A binder for this site on a TonB family protein from Hyphomicrobiales has to cover hydrophobic side chains on a helix and neighbouring strands while also satisfying backbone hydrogen-bonding groups and nearby charges. The binder here is a nanobody, numbered sequentially along its chain rather than by an antibody scheme.

Target: MSGPASSAAIKFQQSLLRHVSRYQRYPNAARAMHLEGTVVTQFAMARDGTLLGVWVRTSSGQLLLDKAAIETVRRAQPLPPIPPELPDRLNIHLELEF

Starting nanobody: QVQLVESGGGSVQAGGSLRLSCAASGSTSSIRTMAWFRQAPGKGREGVAVISLVIQYGDAVKGRFTISQDNAKNTLYLQMNSLKPEDTAMYYCAASPAFSLFGGRISARLMDYWGQGTQVTVSS

Modelled complex:
């Protein structure tokens, strides 16, 4: 009865990616200094869309970009609800490019 | 701590098939994402296939490769059909304790554990 990838899981992943990306902002100070980099964030969320925590898993090497990545996820609250086919809580890695 | 050991690599003529296996050991109950990457000489590491919230494939292998897993055996598989010389590479198993969100490409930066690799060579 269990399938590895359901329509609900696919839609949830697409929705979550699209939702969080809407809150990404390249900081004015980083733009002025021409800073670029990739931050890997890790965040935990509950079924109702509550953000349980967020942190930098892999730094870009630039504190301004690392902070911007954390604030992106925080501003994206509330997150899209987790569908019933998936676990009640998710721990997620997300790569954000600046 | 998770250890990953690949097997099943070898030499095959174009058009042939191979099945790779990756045995996981250690804290395997914490694993949420498993993936296959490959690296040809002089090139970067390329995402081949991943099982996370969903299954995704790299464009070069869609329709030819199938990723699967047997959770009871803590083993990840890659069934490779219709092999081409361009598939020649060292193939790596990778894993992460978190679900990884991939927008368009399968990123190596999201993986925490890596195997040592198994060589696949496809001759024309």
């Amino acid at each position: 009865m269990s399938g590895p990838a359901s329509s609900a899981a696919i839609k949830f992943q697409q929705s979550l990616l699209r939702h969080v990306s809407r809150y990404q902002r390249y900081p004015n100070a980083a733009r002025a200094m021409h800073l670029e980099g990739t931050v890997v964030t890790q965040f935990a969320m509950a079924r109702d869309g509550t953000l349980l925590g967020v942190w930098v898993r892999t730094s870009s090497g630039q504190l301004l970009l690392d902070k911007a990545a954390i604030e992106t996820v925080r501003r994206a609250q509330p997150l899209p609800p987790i569908p019933p086919e998936l676990p009640d809580r998710l721990n997620i890695h997300l790569e954000l490019e600046f | 701590q998770v250890q990953l050991v690949e097997s099943g690599g070898g030499s095959v003529q174009a058009g042939g098939s191979l099945r790779l296996s990756c045995a996981a050991s250690g804290s395997t109950s914490s694993i949420r994402t498993m993936a296959w990457f490959r690296q040809a000489p002089g090139k970067g590491r390329e995402g081949v296939a991943v099982i996370s919230l969903v299954i995704q494939y790299g464009d070069a292998v869609k329709g030819r490769f199938t990723i699967s897993q047997d959770n009871a055996k803590n083993t990840l598989y890659l069934q490779m059909n219709s092999l081409k010389p361009e598939d020649t590479a060292m193939y790596y198993c990778a894993a992460s304790p978190a679900f990884s969100l991939f927008g368009g490409r399968i990123s190596a930066r999201l993986m925490d554990y890596w195997g040592q690799g198994t060589q696949v060579t496809v001759s024309s």

All structures and outcomes below are predictions, and none is a laboratory measurement. Each trial makes substitutions in the incumbent, the best nanobody so far, and is compared with it.

Q: What follows from valine 54 to glutamate in CDR2, with arginine 109 to histidine in CDR3?

A: Predicted affinity is far lower, with no reliable pose. Val54 packs against target Ala9 and Ile10, while Arg109 forms a salt bridge with target Glu95. A charge on the hydrophobic patch or a lost ion pair could each be responsible.

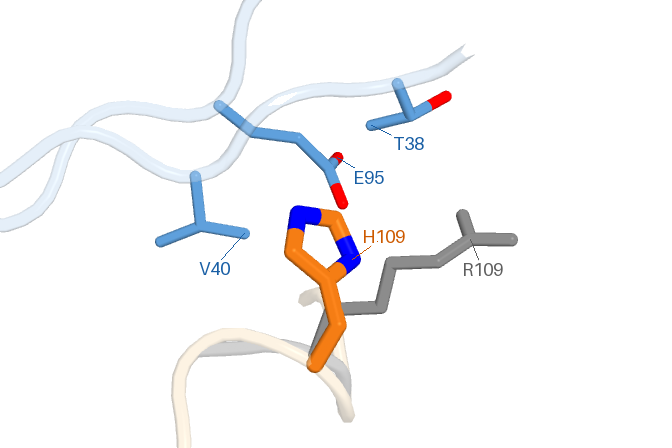
Arginine 109 to histidine, overlaid on the earlier pose near target Thr38, Val40 and Glu95, with the old side chain gray, the new orange and the target blue. In every panel, a dashed line is a polar contact in that particular model; the discussion ignores those that don't recur across predictions.

Q: How does leucine 110 to arginine in CDR3 fare?

A: The modelled interaction gets weaker. Arginine keeps the backbone hydrogen bond to target His93 and gains a salt bridge with Glu95, but gives up leucine's packing on Val40. Elsewhere, binder Gln56 and Arg109 lose hydrogen bonds. The new charge pair apparently cannot repay these losses.

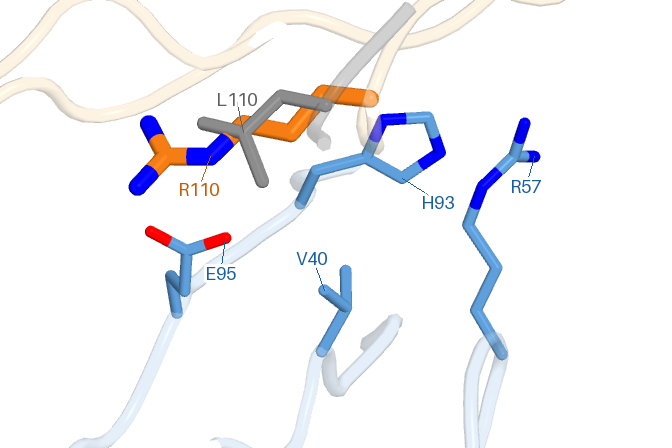
Leucine 110 to arginine, with target Val40, Arg57, His93 and Glu95.

Q: What about leucine 53 to tyrosine in CDR2, with phenylalanine 99 to tyrosine in CDR3?

A: Predicted affinity falls sharply, and placement becomes uncertain. Leu53 sits against target Phe12, Leu86 and Leu90, and Phe99 also rests on Leu90. Either tyrosine might crowd this hydrophobic cluster.

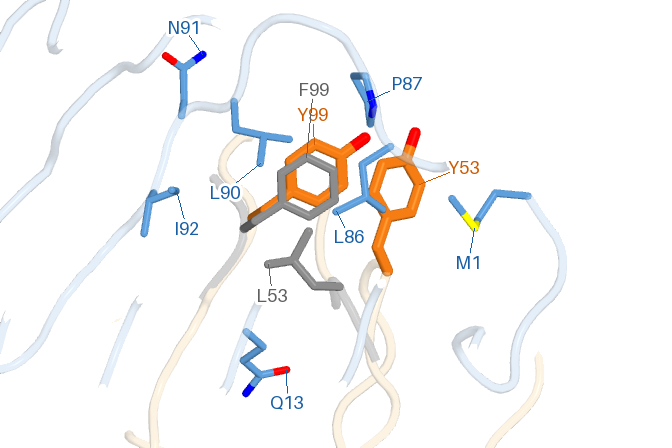
Leucine 53 and phenylalanine 99 to tyrosine, near target Leu86, Leu90 and Asn91.

Q: Within CDR3, what do leucine 101 to phenylalanine and serine 107 to leucine do?

A: They make the modelled interaction much weaker, leaving no dependable pose. Leu101 fits between target Leu16, Leu17 and Ile92, where a ring may be too bulky. Leucine at 107 also lacks the hydroxyl with which serine can bond to target Glu95.

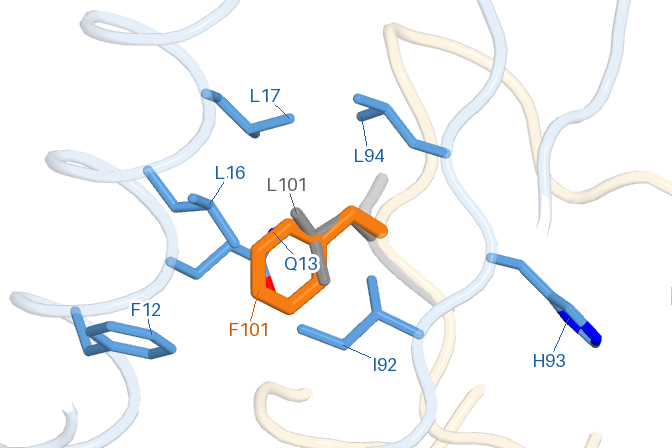
Leucine 101 to phenylalanine, among target Leu16, Leu17 and Ile92.

Q: What happens when leucine 110 to arginine accompanies aspartate 112 to glutamate, also in CDR3?

A: Predicted affinity is much lower, without a credible pose. Asp112 pairs with target Arg57, and glutamate keeps that charge at a longer reach. This may compound the cost already seen for Arg110.

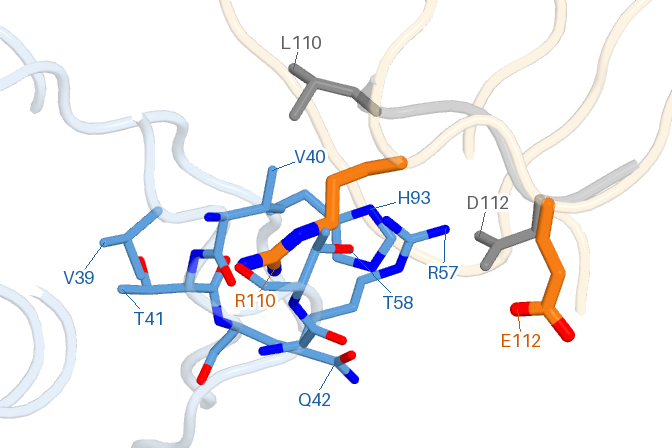
Leucine 110 to arginine and aspartate 112 to glutamate, overlaid on the earlier pose near target Val40, Arg57 and His93.

Q: How do arginine 105 to tyrosine and serine 107 to phenylalanine affect CDR3?

A: The modelled interaction weakens greatly, and no clear pose emerges. Arg105 pairs with target Glu97, and Ser107 bonds to Glu95. Two aromatic rings probably suit this acidic stretch poorly.

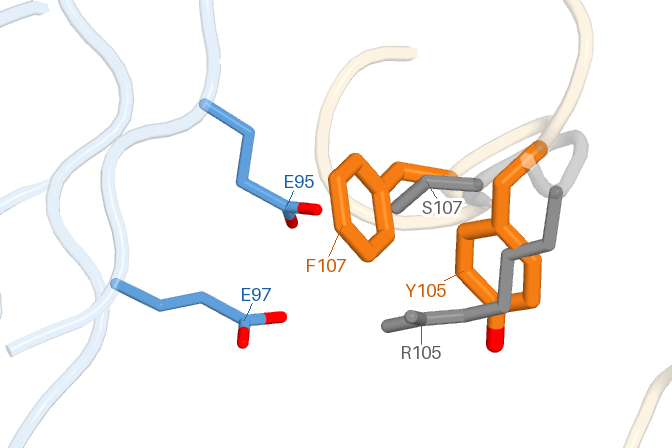
Arginine 105 to tyrosine and serine 107 to phenylalanine, overlaid on the earlier pose beside target Glu95 and Glu97.

Q: What does valine 54 to leucine do alone?

A: It lowers predicted affinity steeply, and the nanobody has no settled position. Both side chains are hydrophobic, so the spot against target Ala9 and Ile10 seems to need valine's compact shape.

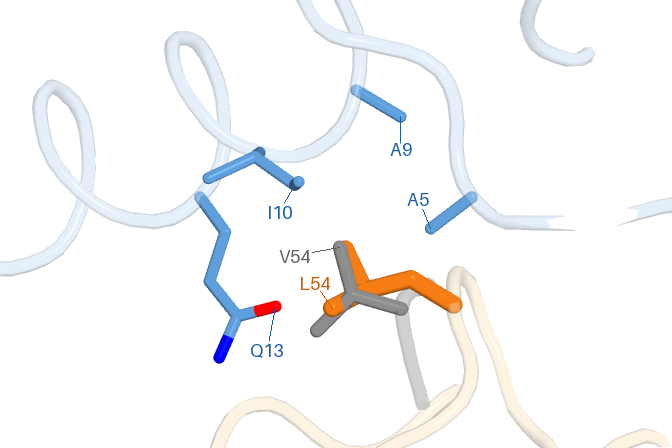
Valine 54 to leucine, with target Ala5, Ala9, Ile10 and Gln13.

Q: What comes of leucine 53 to tyrosine with aspartate 112 to histidine?

A: The modelled interaction is far weaker, with no trustworthy pose. The pair removes the charge facing target Arg57 and enlarges the side chain against Phe12, Leu86 and Leu90. Tyr53 now appears in two large drops, though never alone.

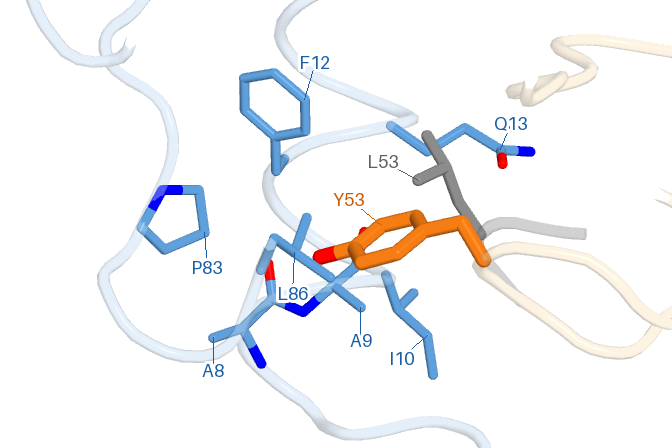
Leucine 53 to tyrosine, overlaid on the earlier pose near target Phe12, Pro83 and Leu86.

Q: And leucine 101 to glutamine with arginine 109 to asparagine?

A: Predicted affinity drops a long way, and the pose is unresolved. Glutamine puts a polar amide where leucine meets target Leu16, Leu17 and Ile92, while asparagine cannot make the salt bridge to Glu95. Either could be costly.

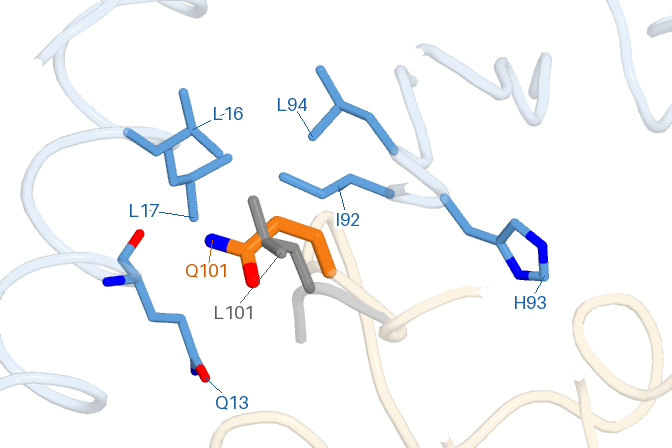
Leucine 101 to glutamine, with target Leu16, Leu17 and Ile92.

Q: What is the effect of serine 100 to alanine in CDR3?

A: The modelled interaction gets stronger, and this variant becomes the incumbent. Serine only grazes target Gln13 and His93, and alanine only His93. Such faint contacts do not explain the gain.

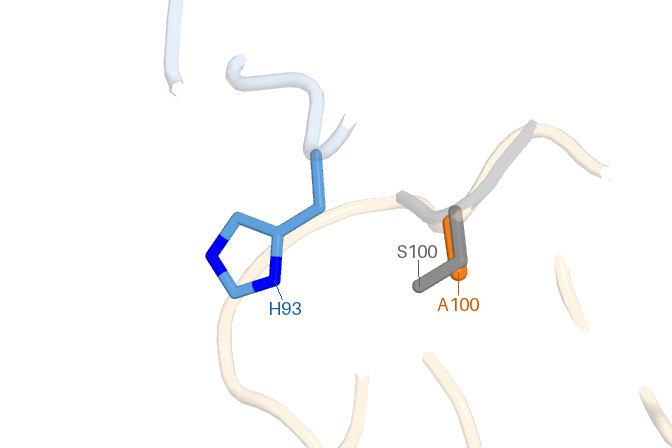
Serine 100 to alanine, beside target His93.

Q: How does CDR3 respond to proline 97 to leucine with phenylalanine 99 to tyrosine?

A: Predicted affinity is higher, so both are carried forward. Binder position 97 still just brushes target Asn91. Tyr99 keeps phenylalanine's packing on target Leu90 and its backbone pairing with Asn91 and His93, while binder Arg109 gains contact with Val40. Neither substitution can be credited alone, but Tyr99 is tolerated here, which casts more suspicion on Tyr53 in their earlier pairing.

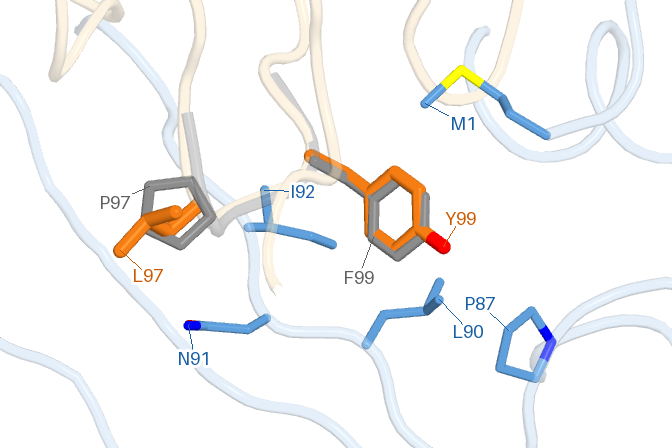
Proline 97 to leucine and phenylalanine 99 to tyrosine, near target Leu90, Asn91 and Ile92.

Q: What results from alanine 100 to valine with leucine 101 to phenylalanine?

A: A much weaker modelled interaction results. Val100 lightly touches target Gln13 and His93. Phe101 retains leucine's contacts and adds target Phe12, so touching more need not mean fitting better. Crowding by either larger side chain is plausible, although the contacts do not show it.

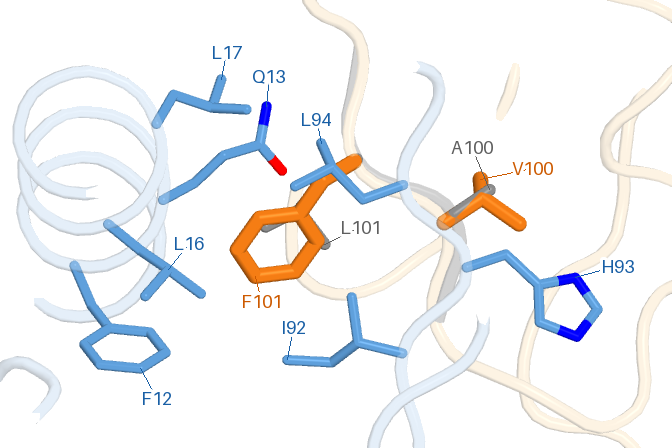
Alanine 100 to valine and leucine 101 to phenylalanine, with target Phe12, Leu16, Leu17 and His93.

Q: What about isoleucine 55 to threonine in CDR2, with arginine 105 to lysine?

A: Predicted affinity is essentially unchanged, and the incumbent stays. Position 55 trades a glancing contact with target Gly3 for one with Ala5. Arg105 by now only skims target Glu97, and lysine finds no steady partner. Both positions look peripheral.

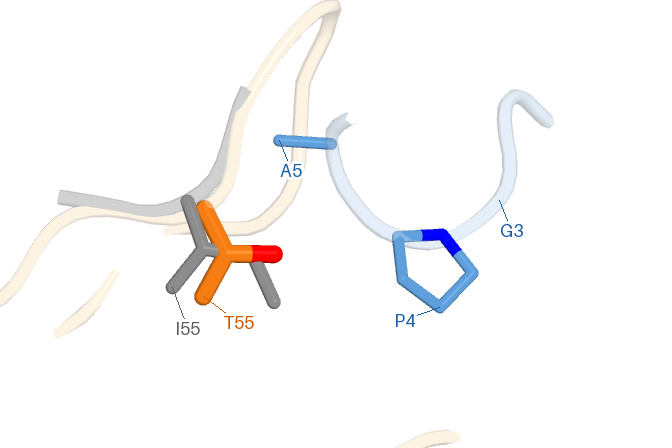
Isoleucine 55 to threonine, near target Gly3, Pro4 and Ala5.

Q: How do leucine 101 to proline and leucine 110 to phenylalanine fare?

A: The modelled interaction becomes far weaker, with no convincing pose. Proline lacks the backbone NH, which may disrupt Leu101's pairing with target His93. Phenylalanine may also be too large for Leu110's place against target Val40, His93 and Glu95.

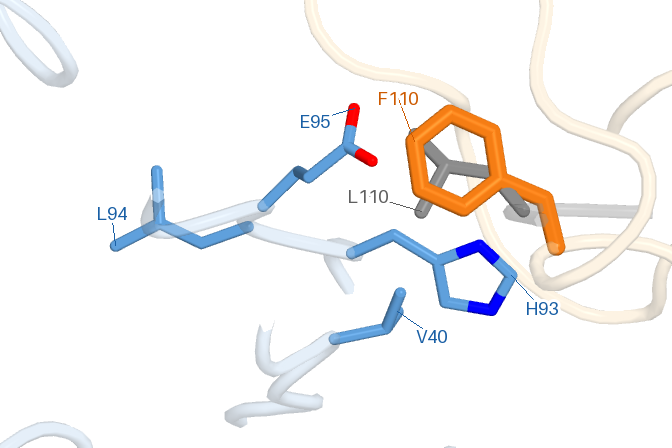
Leucine 110 to phenylalanine, with target Val40, His93, Leu94 and Glu95.

Q: What follows from serine 52 to tyrosine in CDR2, with aspartate 112 to glutamine?

A: Predicted affinity is far lower. Ser52 scarcely reaches target Met1 and Ser2, whereas tyrosine packs on Gln13. Gln112 exchanges the salt bridge for packing on target Arg57 and His93. Binder Leu53 loses target Phe12 and Val54 loses Ala9, suggesting that the ring displaces CDR2, though neither substitution is isolated.

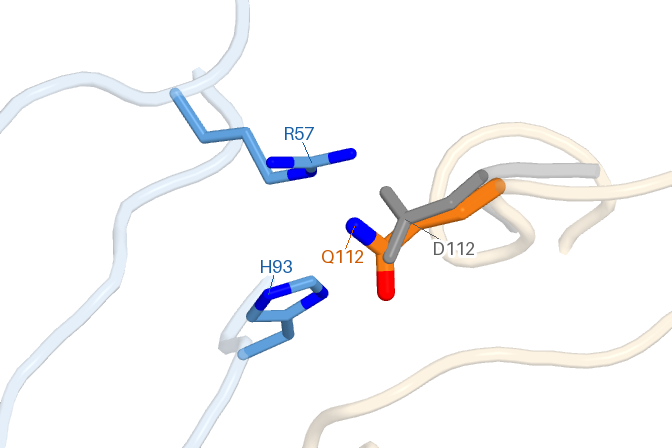
Aspartate 112 to glutamine, with target Arg57 and His93.

Q: What do phenylalanine 102 to isoleucine and aspartate 112 to tyrosine do in CDR3?

A: They strengthen the modelled interaction, and both are kept. Phe102 only brushes target Gln13 and Leu17 in the incumbent, while Ile102 makes a backbone hydrogen bond to Gln13. Tyr112 gives up the salt bridge but packs on target Arg57 and His93 and hydrogen-bonds to Thr58. Binder Leu101 also reaches target Leu94. The credit cannot be divided, but a negative charge at 112 appears dispensable.

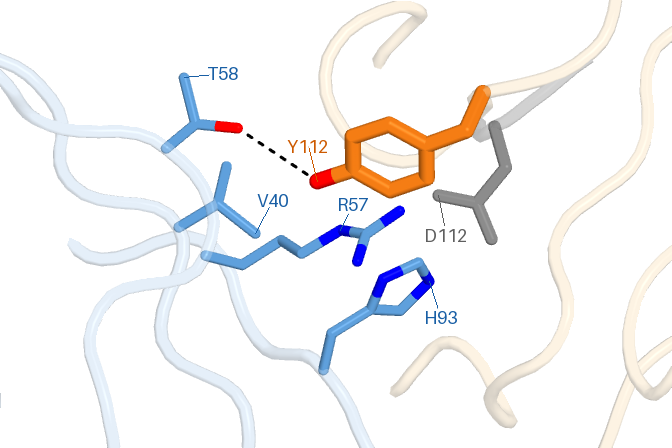
Aspartate 112 to tyrosine, with target Val40, Arg57, Thr58 and His93.

This design is the best overall, with far higher predicted affinity than the start and a confidently modelled interface. It carries Leu97, Tyr99, Ala100, Ile102 and Tyr112, all in CDR3.

Final nanobody: QVQLVESGGGSVQAGGSLRLSCAASGSTSSIRTMAWFRQAPGKGREGVAVISLVIQYGDAVKGRFTISQDNAKNTLYLQMNSLKPEDTAMYYCAASLAYALIGGRISARLMYYWGQGTQVTVSS

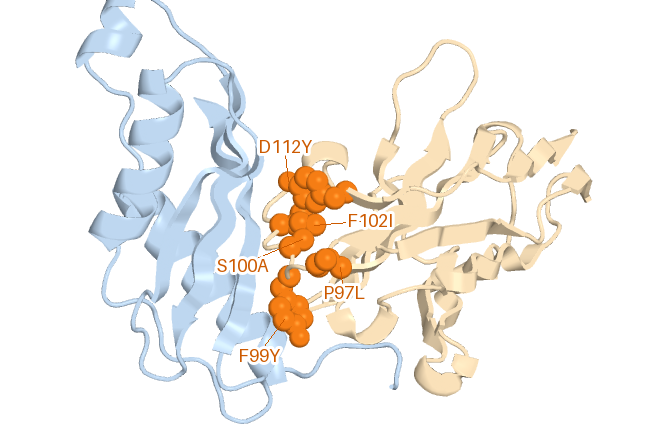
The final complex, with the target pale blue, the nanobody pale orange and the side chains that differ from the start as orange spheres.

The predictions favor a binder that pairs its backbone with target Asn91 and His93 through positions 99, 101 and 110, and anchors it with modest aliphatic side chains. These are Leu101 against target Leu16, Leu17 and Ile92, Leu110 against Val40, Leu53 against Phe12, Leu86 and Leu90, and Val54 against Ala9 and Ile10. They also favor alanine at 100, an aromatic ring at 99, and keeping Ser107 and Arg109 as polar partners for target Glu95. Tyrosine at 112 suits target Arg57 and Thr58, at least alongside Ile102.

The clearest things to avoid are leucine at 54 and arginine at 110, each unfavorable alone. Rings at 52, 53, 101 and 110, and glutamine or proline at 101, are also suspect, although that evidence comes only from paired substitutions.